Scientist: The target is a DUF6314 domain-containing protein from Rhodothermales: MSAADVLARLAAARSADVEVWAGDGWHGSGTGAVRVERDGDGLVLSEAGVWGPDGSRPMRWRAASRWRLDGEALAVEHVRQGVPAAAVLDADGAHWAARAPHACGADWYSVGLTIEADAVVVTWTARGPNKDDRITTRYV

The starting design is a 66-residue minibinder: MIKEITLEEFLEHLEELREKIEEAEDPENSLLFLDPSMVEVVVNGKYYYYLYKEDGKYYFKVEIRN

Computed backbone of the complex, before any changes:
């Protein structure tokens, strides 16, 4: 599956299932609607829905990311400020992995992507001496 | 102001913020933003609450914006 095929899958996304896993054992989950907008030669995916920690009622949440082709690779970034999470992903079978993690202070940020039959699964991670957290979003 | 908190306090603050979002007078401007480094909650487009983990410790911060 080419980078363009992955973009086409992302462009067709209508919903997202989001999960947050913290290294100290707490978890939160949610769902949202996805709006896709063309941005030059790329896409902006905007997500809005509800999310909450286990055992709690969910609350309204939003997220956004920008995706574009970079040759045979995929470039992605968070639209929001606060996390310098921009990466270029190279294909390895059904997986797409960042060329290098992004350092911020003592922590490292990365992103990976897995292609499933009916979904694109994107995982953003933050790792450091005492941090091992991830947000996984399943675009359907 | 930034306050160091425990994991249990972090989760308690999230629940308190969920209630603030649910009870907000301006629901369109009261919501949560997720990213790998922090949780940001906005209430009534004015109160900004930040919950985050840095160097193995949890923090809570409140800002008021006009």
């Amino acid at each position: 599956m080419s980078a363009a095929d992955v973009l086409a899958r992302l462009a067709a996304a209508r919903s997202a299932d989001v999960e947050v896993w913290a290294g100290d054992g707490w978890h939160g989950s949610g769902t949202g609607a996805v709006r896709v907008e063309r941005d030059g030669d790329g896409l902006v995916l905007s997500e809005a829905g509800v999310w909450g920690p286990d055992g709690s009622r969910p609350m309204r949440w939003r997220a956004a990311s920008r995706w574009r082709l970079d040759g045979e690779a995929l470039a992605v970034e968070h639209v929001r400020q606060g996390v310098p999470a921009a990466a270029v992903l190279d294909a390895d079978g059904a997986h797409w992995a960042a060329r290098a993690p992004h350092a911020c202070g003592a922590d490292w940020y990365s992103v990976g992507l897995t292609i499933e039959a009916d979904a694109v699964v994107v995982t953003w991670t933050a790792r450091g001496p005492n941090k091992d957290d991830r947000i996984t979003t399943r675009y359907v | 102001m930034i306050k160091e908190i425990t994991l249990e306090e972090f989760l308690e603050h999230l629940e308190e913020l969920r209630e603030k979002i649910e009870e907000a007078e301006d629901p369109e401007n009261s919501l949560l933003f997720l990213d790998p480094s922090m949780v940001e909650v906005v209430v009534n487009g004015k109160y900004y609450y930040y919950l985050y983990k840095e160097d193995g410790k949890y923090y809570f911060k409140v800002e008021i914006r006009n």

What does the site look like?

Colleague: It consists mostly of strands, with adjoining loops. The target offers nonpolar side chains such as W26, W51, M59 and W61, alongside arginines R57, R60, R62 and R80. The binder meets them mainly with its first helix, second strand and nearby loops. All the structures and binding effects we discuss are computed, not measured in a laboratory.

Scientist: Each candidate is compared with the best design so far, the parent sequence. Is there any binding benefit from K3I?

Colleague: No predicted benefit, and no harm. Position 3 lies in the binder's first strand, where neither lysine nor isoleucine makes lasting contact with the target. The parent keeps lysine.

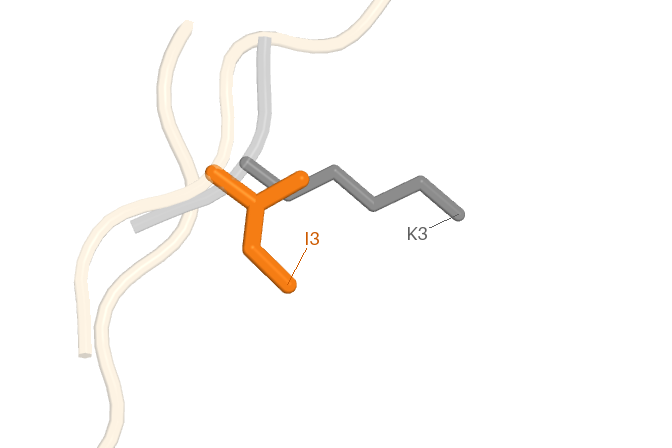
K3I, with the old side chain in gray and the new in orange; target residues, blue in other close-ups, are too distant to draw. Only one of the repeated predictions is pictured each time, with dashes for its possible hydrogen bonds; the text follows the consensus of the predictions, so the two can differ.

Scientist: In which direction does F10K push binding?

Colleague: Nowhere; predicted binding stays put. This first-helix position trades packing against target W26 for a salt bridge with target D24, while binder K53 loses its own bridge to D24. The gains and losses may cancel, and the change is not kept.

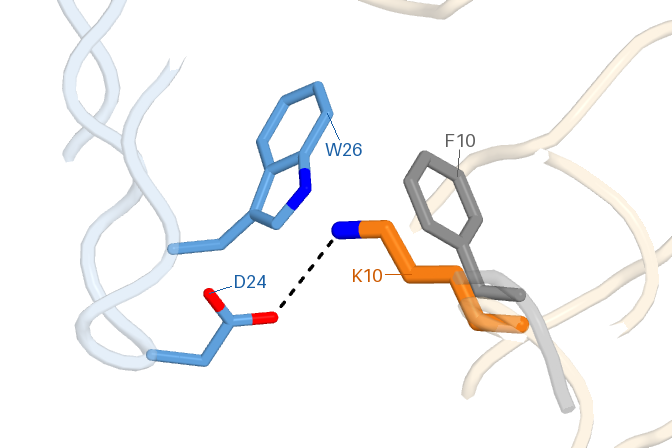
F10K with target D24 and W26.

Scientist: Does E40K improve complementarity with the target?

Colleague: No, modelled binding is about the same. The third-strand glutamate forms a salt bridge with target R80, whereas lysine only grazes target Q81. That bridge seems dispensable in this parent, though the glutamate stays.

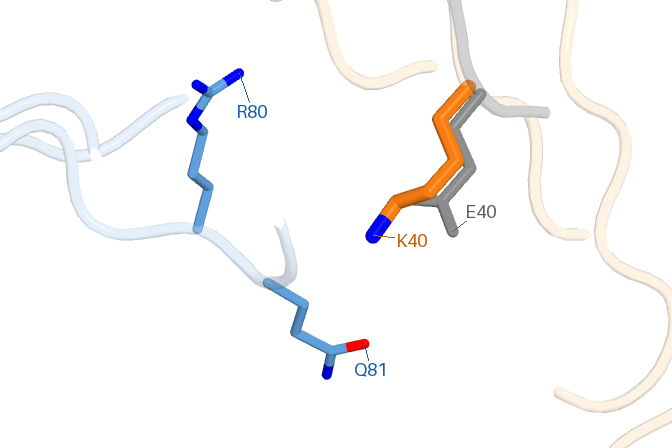
E40K with target R80 and Q81.

Scientist: Any benefit from E19D?

Colleague: None predicted, and no real cost. Glutamate at this helix position has no persistent partner, and the shorter aspartate just brushes target R57. Binder L34 and Y48 gain contacts with target V18 and Q81 respectively, to no evident advantage, so the parent stands.

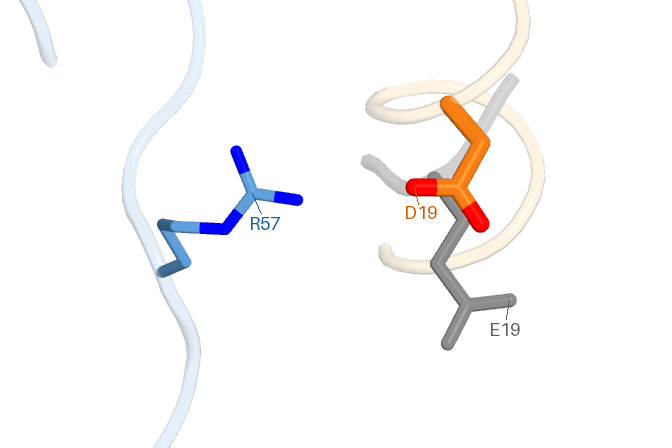
E19D with target R57.

Scientist: Which way does L11E push binding?

Colleague: Downward, in the prediction. The helix leucine rests against target W26, and with glutamate the binder cannot be placed reliably. A likely reason is the cost of burying a charge against an aromatic ring.

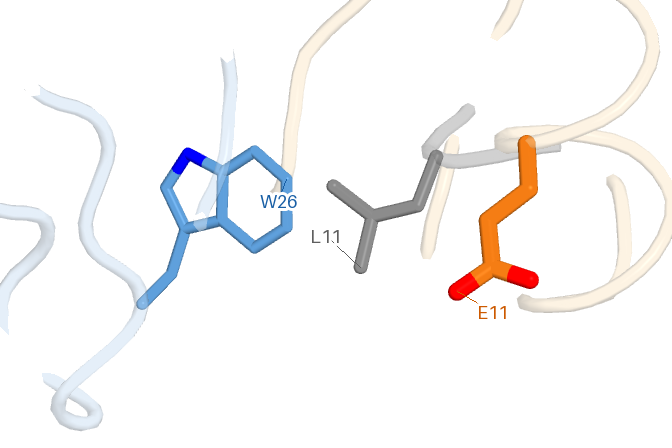
L11E with target W26.

Scientist: Does I21N improve the fit?

Colleague: No, predicted binding worsens. This helix isoleucine lies against target M59, and the asparagine candidate has no dependable bound arrangement. A polar amide is probably a poor substitute for hydrocarbon beside methionine.

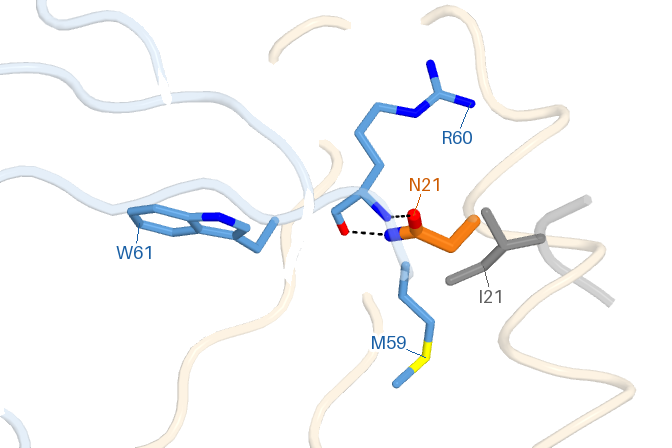
I21N with target M59, R60 and W61.

Scientist: Does binding gain anything from F33D?

Colleague: It is computed to stay about level. The second-strand phenylalanine lies against target R62 and R80, while aspartate forms a salt bridge with R80. Arginine can partner either rings or acids, so one interaction may replace the other. The parent is still the starting design.

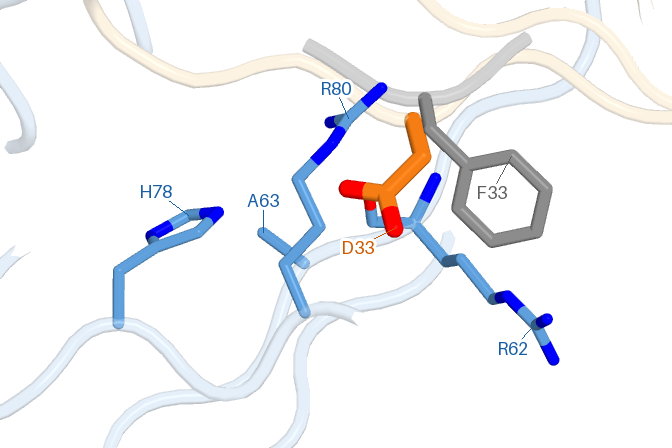
F33D with target R62, A63, H78 and R80.

Scientist: In which direction does L11F move binding?

Colleague: Upward, by a large predicted margin. Phenylalanine keeps leucine's contact with target W26 and also reaches target P53. Binder L14 now meets target M59, and binder P36 meets target T125 and A126, although some contacts go, including the bridge from binder E22 to target R57. Together with L11E, this suggests a nonpolar patch that a larger ring fills better. L11F joins the parent sequence.

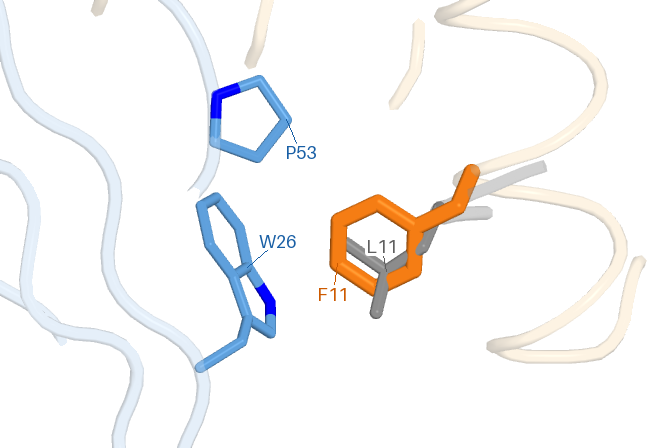
L11F with target W26 and P53.

Scientist: Does F33Y improve complementarity in that parent?

Colleague: No, modelled binding is far worse. Tyrosine retains the contact with target R62 but not R80, and binder S37 loses its hydrogen bond to target D133. The added hydroxyl may shift the strand and the following loop. Aspartate, tolerated in the earlier parent, still engages R80, so that partner may matter.

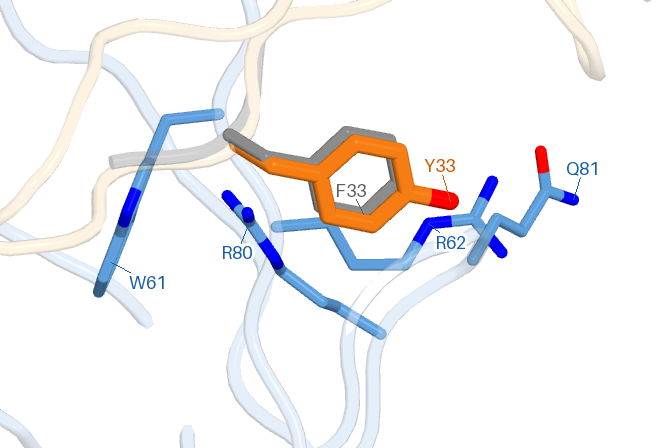
F33Y with target W61, R62, R80 and Q81.

Scientist: Any binding benefit from E40D?

Colleague: None. It's a large predicted liability. Both acids form the salt bridge with target R80, while binder S37 switches its hydrogen bond from target D133 to Y109. Since lysine loses the bridge harmlessly in the earlier parent, these contacts don't readily explain the drop.

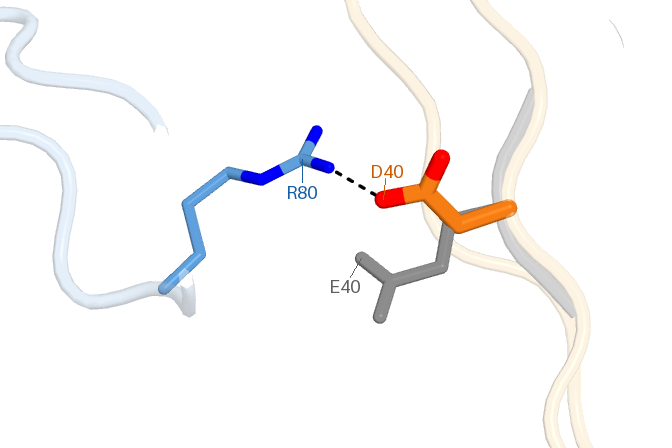
E40D with target R80.

Scientist: Where does P27Q take binding?

Colleague: Far downward, as computed. This loop position keeps its backbone hydrogen bond to target R60, and glutamine adds further hydrogen bonding there, but binder P36 and S37 lose contact with target D133. Proline restricts the backbone, and that stiffness may be worth more than the added bond.

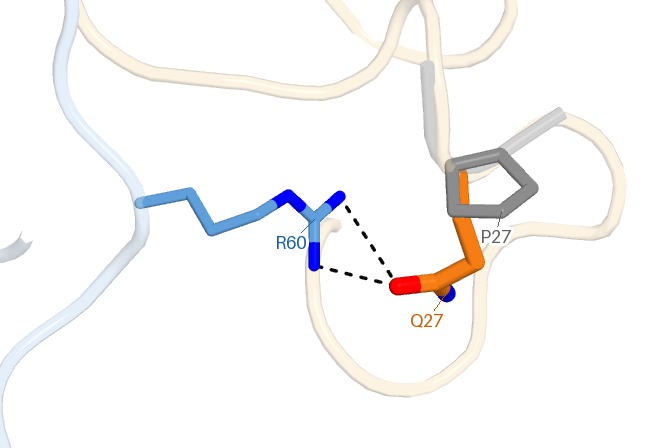
P27Q with target R60.

Scientist: Does R18D make a better match with the target?

Colleague: No, predicted binding falls sharply. The helix arginine lies along target R57 and M59, despite sharing R57's positive charge. Aspartate offers the opposite charge, yet yields no trustworthy placement of the binder. Packing by the long side chain may outweigh the repulsion.

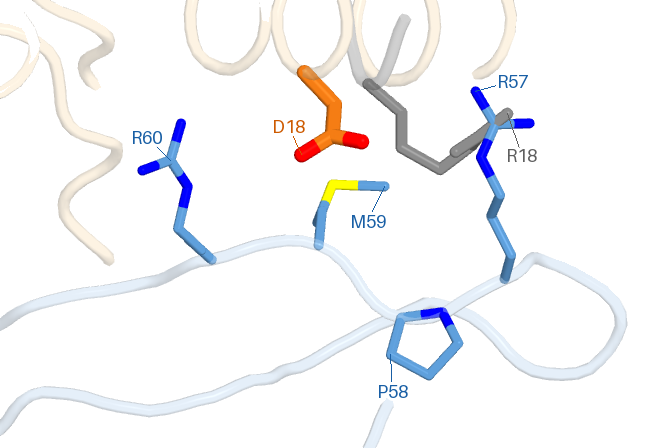
R18D with target R57, P58, M59 and R60.

Scientist: Is anything gained from Y52F?

Colleague: No gain or loss to speak of is predicted. Neither ring at this fourth-strand position steadily touches the target, so the hydroxyl appears unimportant to the interface. Tyrosine stays.

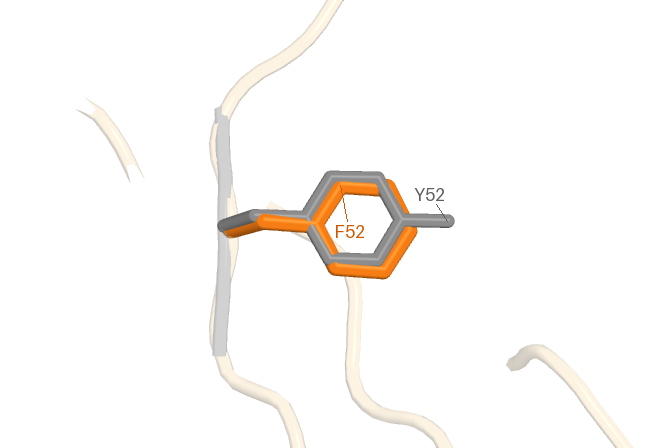
Y52F, with no target residue near enough to draw.

Scientist: In which direction does P36Y push binding?

Colleague: Downward, in the model. The loop proline sits against target W124, T125, A126 and D133, and tyrosine adds Y109 and I135 to these. However, binder L34 loses target V20, and binder S37 and K53 lose contacts with target K131. The bulky ring may gain its contacts by displacing other parts of the binder.

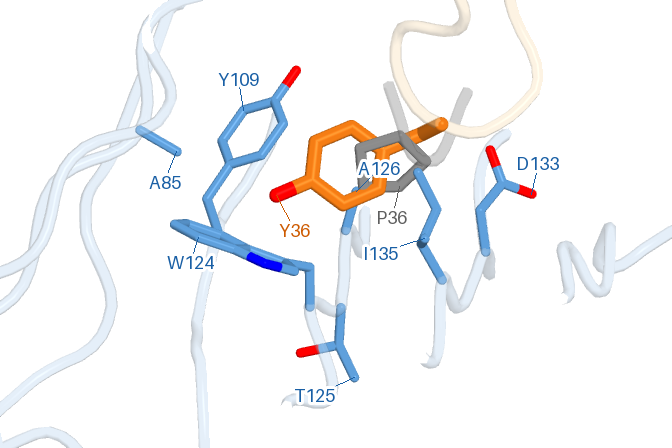
P36Y with target Y109, W124, T125, A126, D133 and I135.

Scientist: Does L32I improve the fit at the interface?

Colleague: No, binding is expected to be far worse. Leucine nestles among target W51, M59 and W61, while its backbone hydrogen-bonds to the backbone of target R60 and R62, pairing the strands. With isoleucine, the binder's position becomes uncertain. The two residues are the same size, so branching nearer the backbone probably spoils the fit.

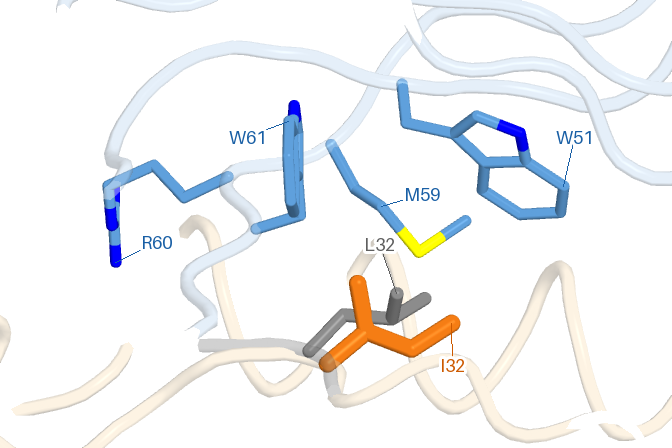
L32I with target W51, M59, R60 and W61.

Scientist: Any binding benefit from D35Y?

Colleague: Yes, a predicted benefit. In the current parent, this second-strand aspartate forms a salt bridge with target R80. Tyrosine instead lies against target H78 and R80 and hydrogen-bonds to R80. It plausibly helps by adding ring packing while preserving a polar link. D35Y is carried into the parent sequence.

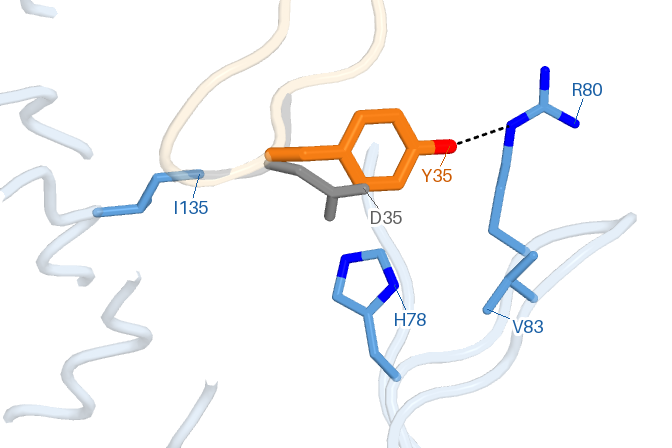
D35Y with target H78, R80, V83 and I135.

Scientist: Which way does P36D move binding?

Colleague: Steeply downward, by prediction. Proline's contacts with target W124, T125 and A126 give way to contact with Y109, and binder S37 parts from target K131. With tyrosine also unfavorable, this spot seems to suit a compact, rigid, nonpolar residue.

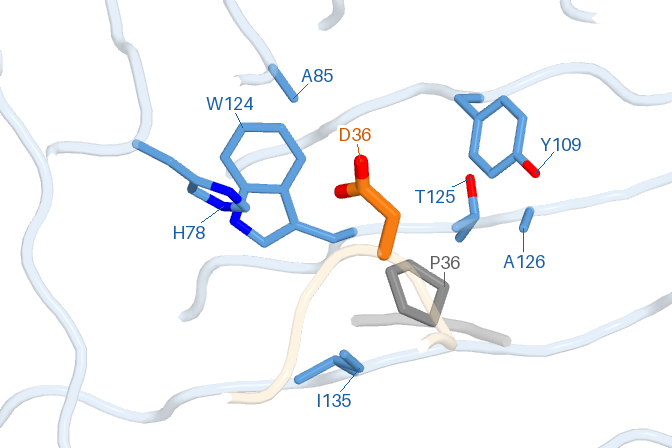
P36D with target residues including Y109, W124, T125 and A126.

Scientist: Does R18S improve complementarity?

Colleague: No, computed binding is much worse. Serine removes the like charge beside target R57 and still touches target M59, but it no longer lies against R57. As with aspartate, a short side chain apparently cannot replace arginine's reach.

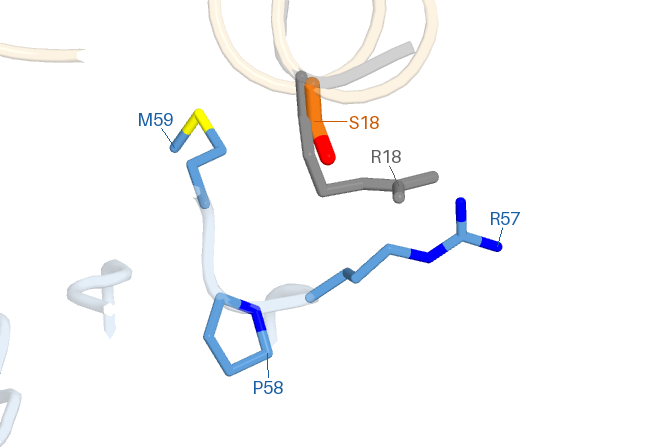
R18S with target R57, P58 and M59.

Scientist: Which design comes out best overall?

Colleague: The one carrying L11F and D35Y, predicted to bind far better than the start, with a confidently modelled interface: MIKEITLEEFFEHLEELREKIEEAEDPENSLLFLYPSMVEVVVNGKYYYYLYKEDGKYYFKVEIRN

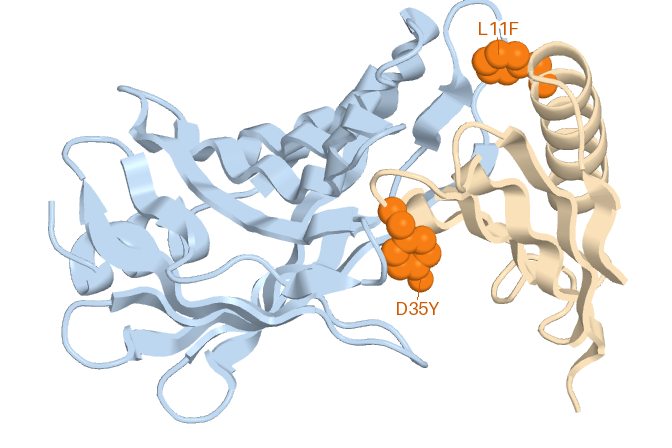
The final complex, with the target pale blue, the binder pale orange and the side chains changed by L11F and D35Y as orange spheres.

Scientist: So what does this target want from a binder?

Colleague: The predictions favor a helix that covers the target's nonpolar surface, with phenylalanine at binder position 11 against target W26 and P53, isoleucine at 21 against target M59, and a long arginine at 18 along target R57 and M59. In the paired strand, they favor leucine at 32 among target W51, M59 and W61, and tyrosine at 35 against target H78 and R80. They also favor keeping the binder's loop prolines at 27 and 36, along with F33 and E40, although those last two each tolerate a substitution in the starting design.

The changes to avoid, by these predictions, are an acid at 11, a polar amide at 21, short side chains at 18, and bulk or negative charge at 36. Even conservative swaps need care, since L32I, F33Y and E40D all carry large predicted costs. Extra contacts at one position appear useful only when the rest of the interface can accommodate them.